Mutations in a minibinder against succinyl-CoA:3-ketoacid-coenzyme A transferase

The site on this target, succinyl-CoA:3-ketoacid-coenzyme A transferase, posed a mixed chemical problem. Aliphatic side chains on its strands lay among acidic and basic residues, so a 69-residue binder had to cover nonpolar surface while accommodating nearby charges. All structures and outcomes reported here were computed and remain unverified by experiment.

Target sequence: MIRGSHMDITVLGALQCSQFGDLANWMIPGKLVKGMGGAMDLVSAPGARVIVVMEHVSKGGEPKILSSCDLPLTGKGVISRIITDMAVFDVNTQQGLTLIEVRSDLSVDDIKKATAAPFRVSEHLKPMGQAPLNQ

Starting binder sequence: GPSVIPKEAASPEIISALRRLAKEKGKRLFVGEYKDDPSIVFVFLSTSDEKAYEEKKKYLEENGIKIDQ

Co-folded model of the target and the binder:
Amino acid sequence: MIRGSHMDITVLGALQCSQFGDLANWMIPGKLVKGMGGAMDLVSAPGARVIVVMEHVSKGGEPKILSSCDLPLTGKGVISRIITDMAVFDVNTQQGLTLIEVRSDLSVDDIKKATAAPFRVSEHLKPMGQAPLNQ
Amino acid sequence: GPSVIPKEAASPEIISALRRLAKEKGKRLFVGEYKDDPSIVFVFLSTSDEKAYEEKKKYLEENGIKIDQ
């Protein structure tokens, strides 16, 4: 039985993501979950694709997009897209990452330096945030 | 799991990318803060039906989430 045609998109933060869509977010605040009680049902993931949003690099300067996670996994192969303050990646759980958007002031080389995982570059690579801009 | 992110991850670039994604999927983007800990941001993509949107927004606000839209 599948709910795919009516599933919502789940957006989560992460500590680490792997090139194959593994998610390490063991630090989801249990205090917030306990304090919100029934509010958890409002934000529950429906079991659809997960979109990760996070800073590209941690406050300590470490890449958060890795070849493999070295923290305990919250989910294995669940991520379909990673959106950071620098770039957007599509995630294929068998073939890895594809860079599809880059912040307009950054180059692909800047993304390579900040990412500790291999990725392909989309033939249709575009600047982040360009679509809503009027020209 | 909950749709929460640290406030630092709610940058203008990320929010803009989420709004584009929501539009492409026929969804509406909720962005909100938990009143008791504003360092945590809630982000949800949900139905585009206006009545359902307003009901969801009201329910979230009654449960301590300040909606920023």
């Amino acid at each position: 039985m599948i709910r795919g045609s009516h599933m919502d998109i789940t957006v989560l933060g992460a500590l680490q993501c792997s090139q194959f869509g593994d998610l390490a977010n063991w630090m989801i605040p249990g205090k917030l979950v306990k304090g919100m009680g029934g509010a958890m049902d409002l934000v529950s993931a429906p079991g659809a694709r997960v979109i990760v949003v996070m800073e590209h690099v941690s406050k300590g300067g470490e890449p958060k997009i890795l070849s493999s996670c070295d923290l305990p996994l919250t989910g294995k192969g669940v991520i379909s897209r990673i959106i950071t303050d620098m770039a957007v990646f599509d995630v294929n759980t068998q073939q890895g990452l594809t860079l599809i958007e880059v912040r307009s002031d950054l180059s692909v080389d800047d993304i390579k330096k900040a990412t500790a995982a291999p990725f392909r570059v989309s033939e249709h690579l575009k600047p982040m945030g360009q679509a809503p801009l009027n020209q | 799991g909950p749709s929460v992110i640290p406030k630092e991850a709610a940058s203008p670039e990320i929010i803009s990318a989420l709004r584009r994604l929501a539009k492409e999927k026929g969804k509406r983007l909720f962005v909100g803060e938990y009143k008791d800990d504003p360092s945590i941001v809630f982000v949800f993509l949900s139905t585009s039906d206006e009545k359902a949107y307003e009901e969801k927004k009201k329910y979230l606000e009654e449960n301590g989430i300040k909606i920023d839209q």

In the starting model, the binder's first strand and first helix lay against the target's Val11, Val53 and Ile83. Each trial mutated the running best and was compared with it.

(1) For the L60Y variant, the interface was predicted to bind far better, and it became the running best. Neither leucine nor tyrosine at this second-helix position touched the target consistently, so any benefit was probably indirect. The pose shifted: binder Gly1 gained backbone hydrogen bonds to target Ile9 and Thr10, and binder Lys27 reached Ile9, while contacts with target Leu32 and Met36 were lost.

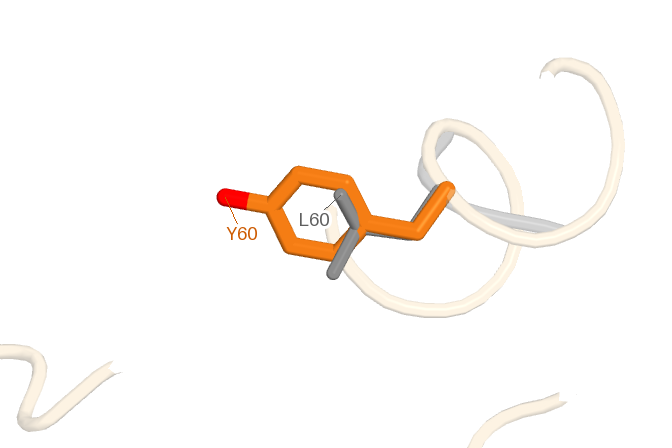
L60Y, with the old binder overlaid on the new pose and the old side chain gray, the new one orange and target residues blue, though none lies close enough to appear here. Dashes in these pictures mark polar contacts in a single prediction; the discussion ignores those that don't recur across predictions.

(2) The E8K/E13K/I40L variant was predicted to associate less readily and was dropped. Binder Lys8, in a loop, still touched target Glu55 but brought positive charge near target Lys59, while Lys13, in the first helix, lay against target Arg103. Strand position 40 made no lasting contact in either form. Repulsion was a plausible cause, but the mutations were not tested separately.

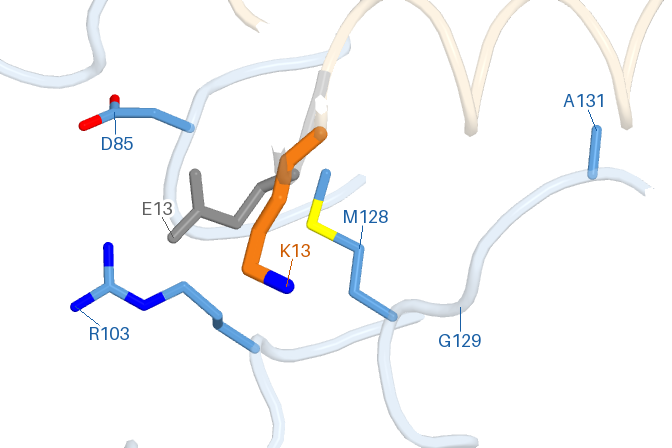
E13K with target Asp85, Arg103, Met128, Gly129 and Ala131.

(3) With S11D, predicted binding worsened sharply, and the mutation was rejected. The binder's loop residue Ser11 had only grazed target Asp85, and the aspartate variant could not be placed reliably on the target. Its carboxylate would have been near another acid, although charge was not necessarily the cause.

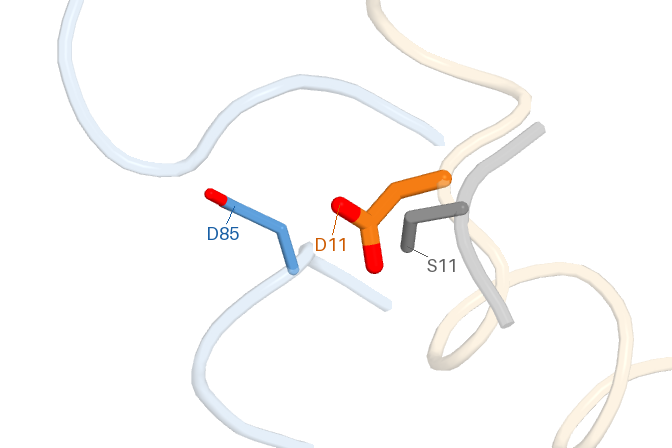
S11D beside target Asp85.

(4) Judged against the running best, S11N greatly diminished predicted binding and was also rejected. Asparagine still skimmed target Asp85, but the binder lost its Gly1 hydrogen bonds and the salt bridge from its Glu24 to target Arg81. Since a neutral amide also fared badly, the loop probably depended on serine's small size or conformational preferences.

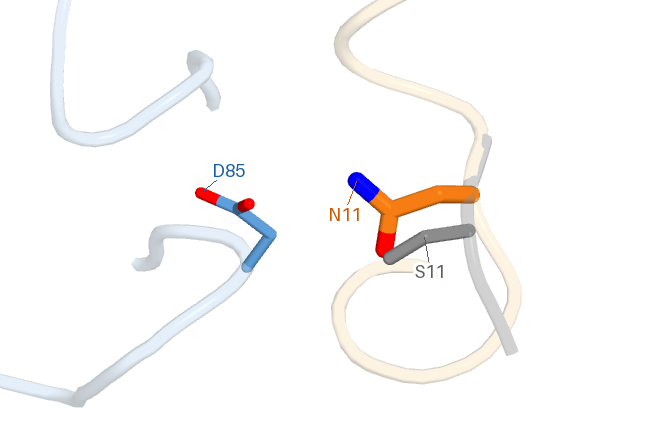
S11N beside target Asp85.

(5) For A9S, the interface was predicted to bind about as well as before, and alanine was retained. Both side chains rested against target Val53 from the binder's loop, which suggested room for a small hydroxyl group there.

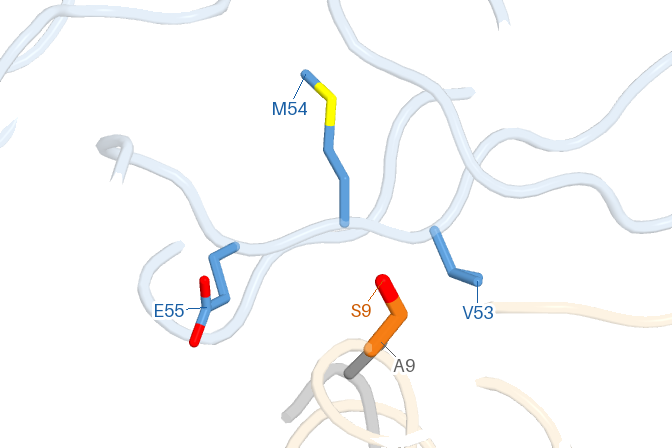
A9S with target Val53, Met54 and Glu55.

(6) The V4W variant was predicted to associate far less readily and was discarded. Valine in the binder's first strand had brushed target Gly13, whereas tryptophan reached target Met36. New contacts formed with target Met7 and Asp8, but binder Gly1 lost its bond to target Ile9 and binder Ala9 left target Val53. The bulky indole seemed to gain contact by disturbing the existing fit.

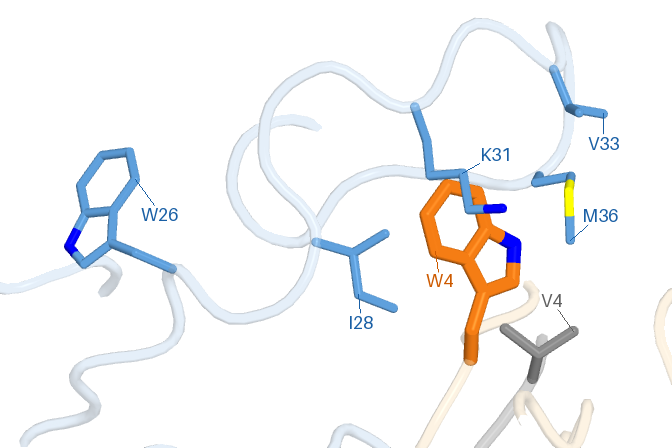
V4W with target Trp26, Ile28, Lys31, Val33 and Met36.

(7) With G1E, predicted binding worsened greatly, so glycine stayed. The binder's terminal glycine had hydrogen-bonded through its backbone to target Ile9 and Thr10, while glutamate made only a glancing contact with Thr10. Glycine's flexibility and lack of a side chain probably allowed that close approach.

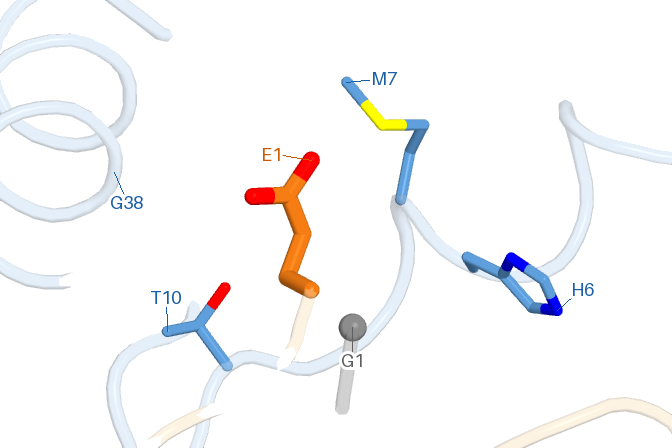
G1E with target His6, Met7, Thr10 and Gly38.

(8) Relative to the running best, A9I left predicted binding essentially unchanged and was not adopted. Isoleucine kept the loop's contact with target Val53, but binder Ile5, Glu8 and Leu45 lost contacts with target Leu12, Glu55 and Ile9, respectively. As with serine, the position tolerated change without evident gain.

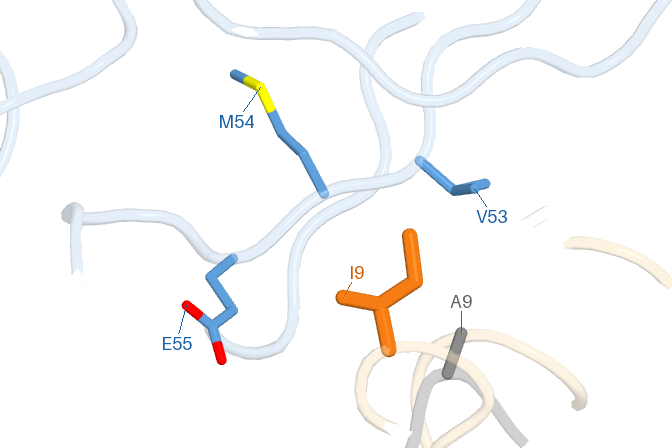
A9I with target Val53, Met54 and Glu55.

(9) For E13D, the interface was predicted to bind much as before, and glutamate was retained. Both acids, in the binder's first helix, only skirted target Asp85, Arg103 and Met128, with aspartate also near Gly129. Neither formed a salt bridge, which may explain why shortening the chain mattered little.

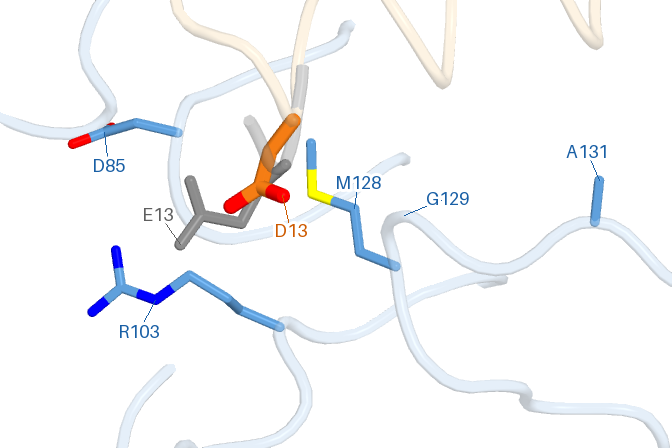
E13D with target Asp85, Arg103, Met128, Gly129 and Ala131.

(10) The G1I/A9K/A17N variant was predicted to associate far less readily and was dropped. It yielded no dependable model of the complex. It replaced the hydrogen-bonding glycine and put polar groups where binder alanines had met target Val53 and Ile83. Losing glycine may have sufficed, given G1E, but the individual effects were unresolved.

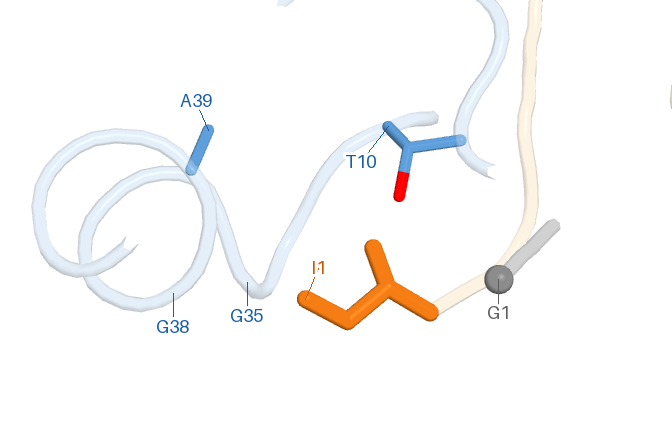
G1I with target Thr10, Gly35, Gly38 and Ala39.

(11) With L45E, predicted binding worsened markedly, and leucine was kept. Leucine in the binder's third strand had covered target Ile9, whereas glutamate found no stable partner. The Gly1 hydrogen bonds and the salt bridge to target Arg81 also disappeared. A carboxylate was probably ill suited to this nonpolar surface.

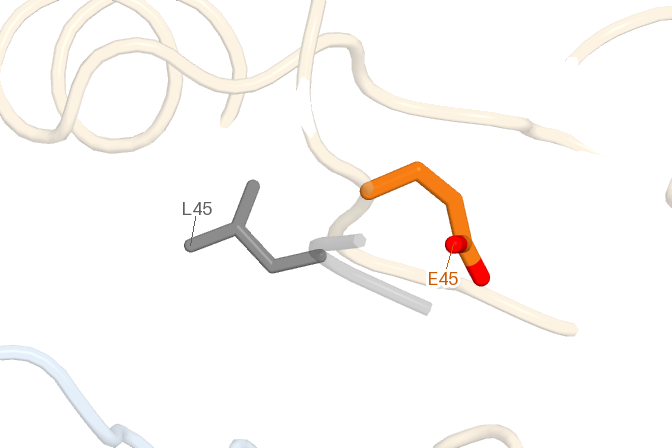
L45E, with the old binder overlaid on the new pose and no target residue near enough to draw.

(12) Compared with the running best, I5L greatly diminished predicted binding and was rejected. Isoleucine in the binder's first strand had touched target Leu12 and Val53, but leucine kept only Val53. The pose shifted, breaking the Gly1 hydrogen bonds and separating binder Ala9 from Val53. Because the residues are isomers, shape or the strand preference of a β-branched side chain probably mattered.

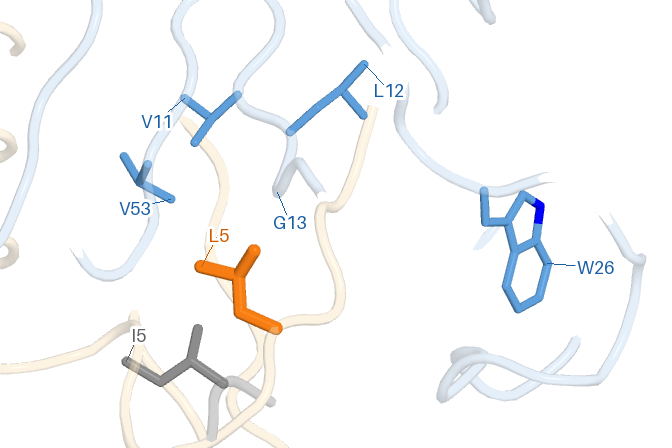
I5L with target Val11, Leu12, Gly13, Trp26 and Val53.

(13) For L21Y, the interface was predicted to bind better, and the variant became the running best. Leucine in the binder's first helix had contacted target Ile51, and tyrosine extended this to Ile9 and Arg81. A ring with a polar tip plausibly suited this boundary between aliphatic and charged residues. Elsewhere, binder Ile5 reached target Val11, and binder Tyr34 and Asp36 engaged target Lys31.

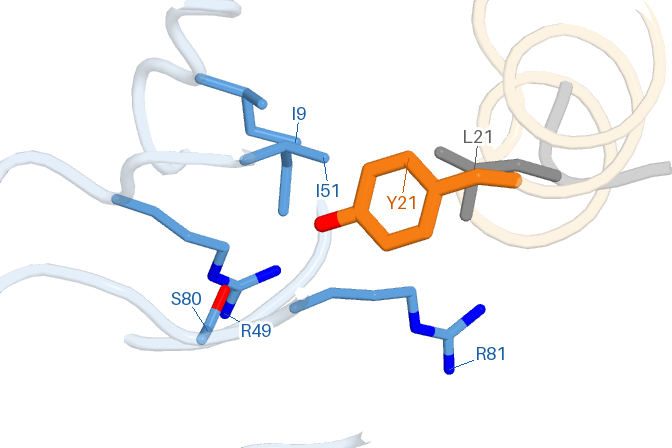
L21Y with target Ile9, Arg49, Ile51, Ser80 and Arg81.

(14) The E13I/K25Q/K27R variant was predicted to associate more readily and was carried forward. In the binder's first helix, Ile13 settled against target Asp85, Arg103 and Met128, which glutamate had only grazed, and Gln25 replaced a like-charge approach to target Arg49 with a hydrogen bond. Binder loop residue Arg27 added hydrogen bonds to the backbone of target Ser5 and Met7. The salt bridge to target Lys31 passed from binder Asp36 to Asp37. Each mutation looked chemically helpful, but none could be credited alone.

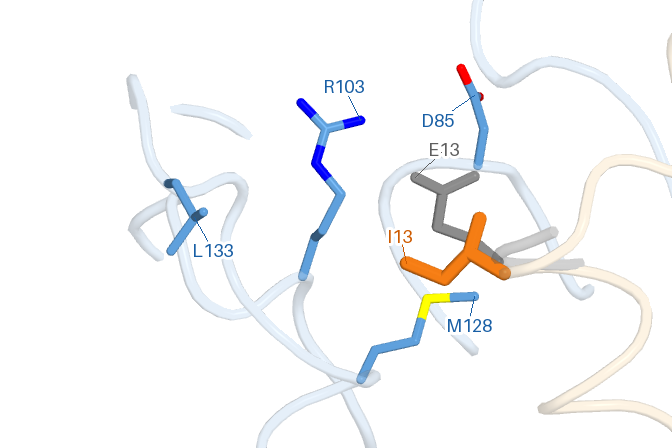
E13I with target Asp85, Arg103, Met128 and Leu133.

(15) With E8A/I14F/L45Y, predicted binding worsened greatly, and the set was discarded. Binder Ala8 lost the loop's contact with target Glu55. Phe14, in the binder's first helix, added target Met54 to its neighbors, and strand residue Tyr45 still met target Ile9 and Val11. However, the Gly1 bonds to target Ile9 and Thr10 were lost. The larger rings may have crowded the interface, although no mutation was isolated.

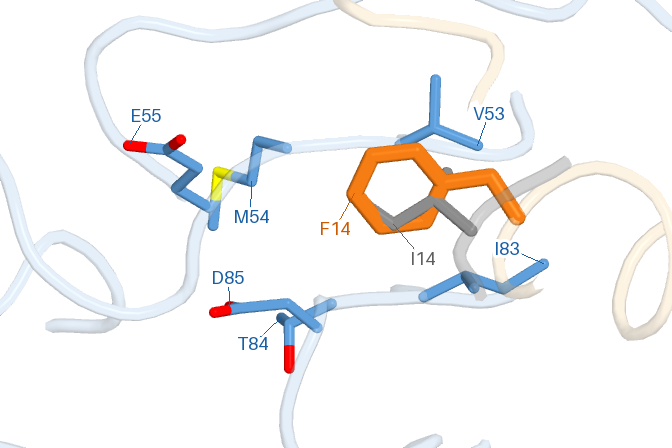
I14F with target Val53, Met54, Glu55, Ile83, Thr84 and Asp85.

(16) Judged against the running best, S3N diminished predicted binding and was not kept. Asparagine in the binder's first strand preserved serine's hydrogen bond to the target Val11 backbone and added a main-chain bond there. Binder Gly1, however, lost its bonds to target Asp8, Ile9 and Thr10, which apparently outweighed the local gain.

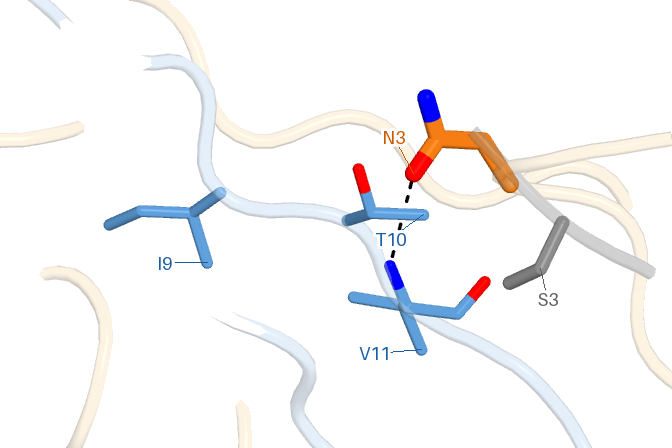
S3N with target Ile9, Thr10 and Val11, the old binder overlaid on the new pose.

(17) For T47P, the interface was predicted to bind about equally well, and threonine stayed. This binder loop residue had lightly touched target Ser5, and proline made no persistent contact. Binder Tyr34, Asp37 and Ile40 all left target Lys31, suggesting that those interactions contributed little.

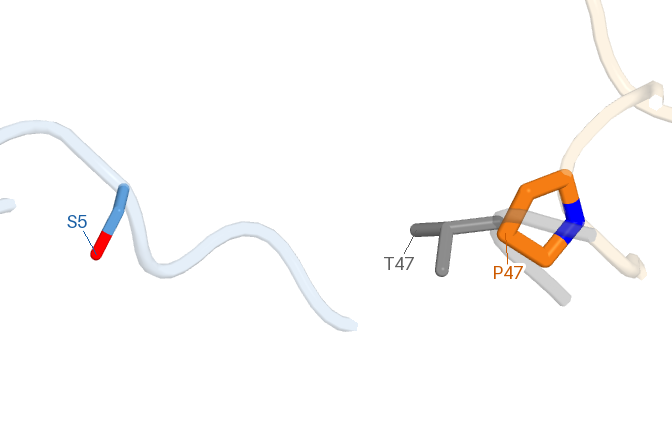
T47P beside target Ser5.

(18) The P2I/Y59F/Y60W variant was predicted to associate less readily and was dropped. All three original binder residues had by then rested against target Met36. Ile2, near the terminus, instead met target Leu42 and Val43 and hydrogen-bonded to Ser44, while second-helix residues Phe59 and, weakly, Trp60 touched Leu42. Binder Gly1 lost its bond to target Thr10, and binder Ile5 left target Val11. The new contacts apparently did not compensate, but no single mutation could be blamed.

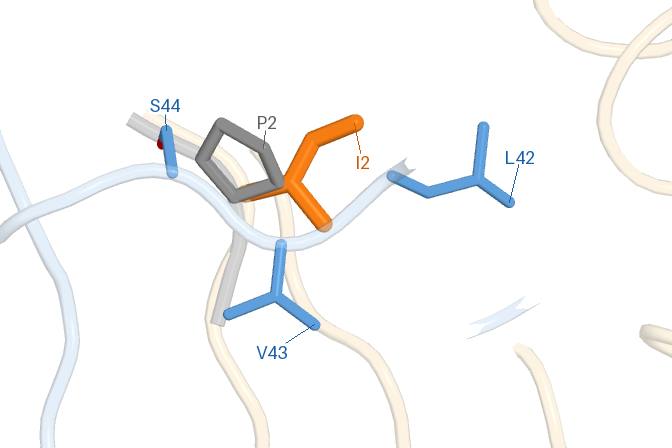
P2I with target Leu42, Val43 and Ser44, the old binder overlaid on the new pose.

The best design overall was that of trial 14, carrying E13I/L21Y/K25Q/K27R/L60Y. Its interface was modelled with confidence, and it was predicted to bind far better than the starting design.

Final binder sequence: GPSVIPKEAASPIIISALRRYAKEQGRRLFVGEYKDDPSIVFVFLSTSDEKAYEEKKKYYEENGIKIDQ

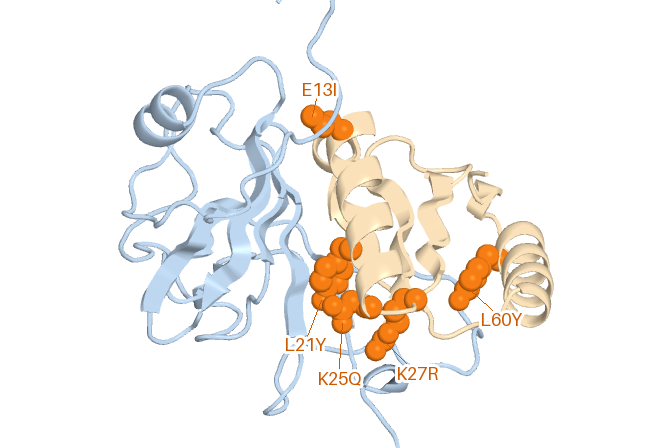
The final complex, with the target pale blue, the binder pale orange and side chains that differ from the start shown as orange spheres.

The predictions favored a binder with Gly1 hydrogen-bonded along target Asp8 to Thr10, followed by a small Ser3 and a β-branched Ile5. Loss of Gly1 bonds accompanied most predicted declines. Aliphatic binder residues at positions 5, 14, 18, 43 and 45 covered the nonpolar patch of target Ile9, Val11, Val53 and Ile83. At its border, the models favored binder Tyr21 and, as a group, nonpolar Ile13, neutral Gln25 and hydrogen-bonding Arg27, while binder Arg20 and Glu24 paired with target Glu101 and Arg81. Binder Tyr60 was also favored, perhaps through the pose, whereas positions 9 and 47 tolerated the single mutations tried. The predictions argued against a bulky ring at binder position 4, an acid at 45, replacement of Gly1 or Ser11 and, less certainly, positive charge beside the target's basic residues.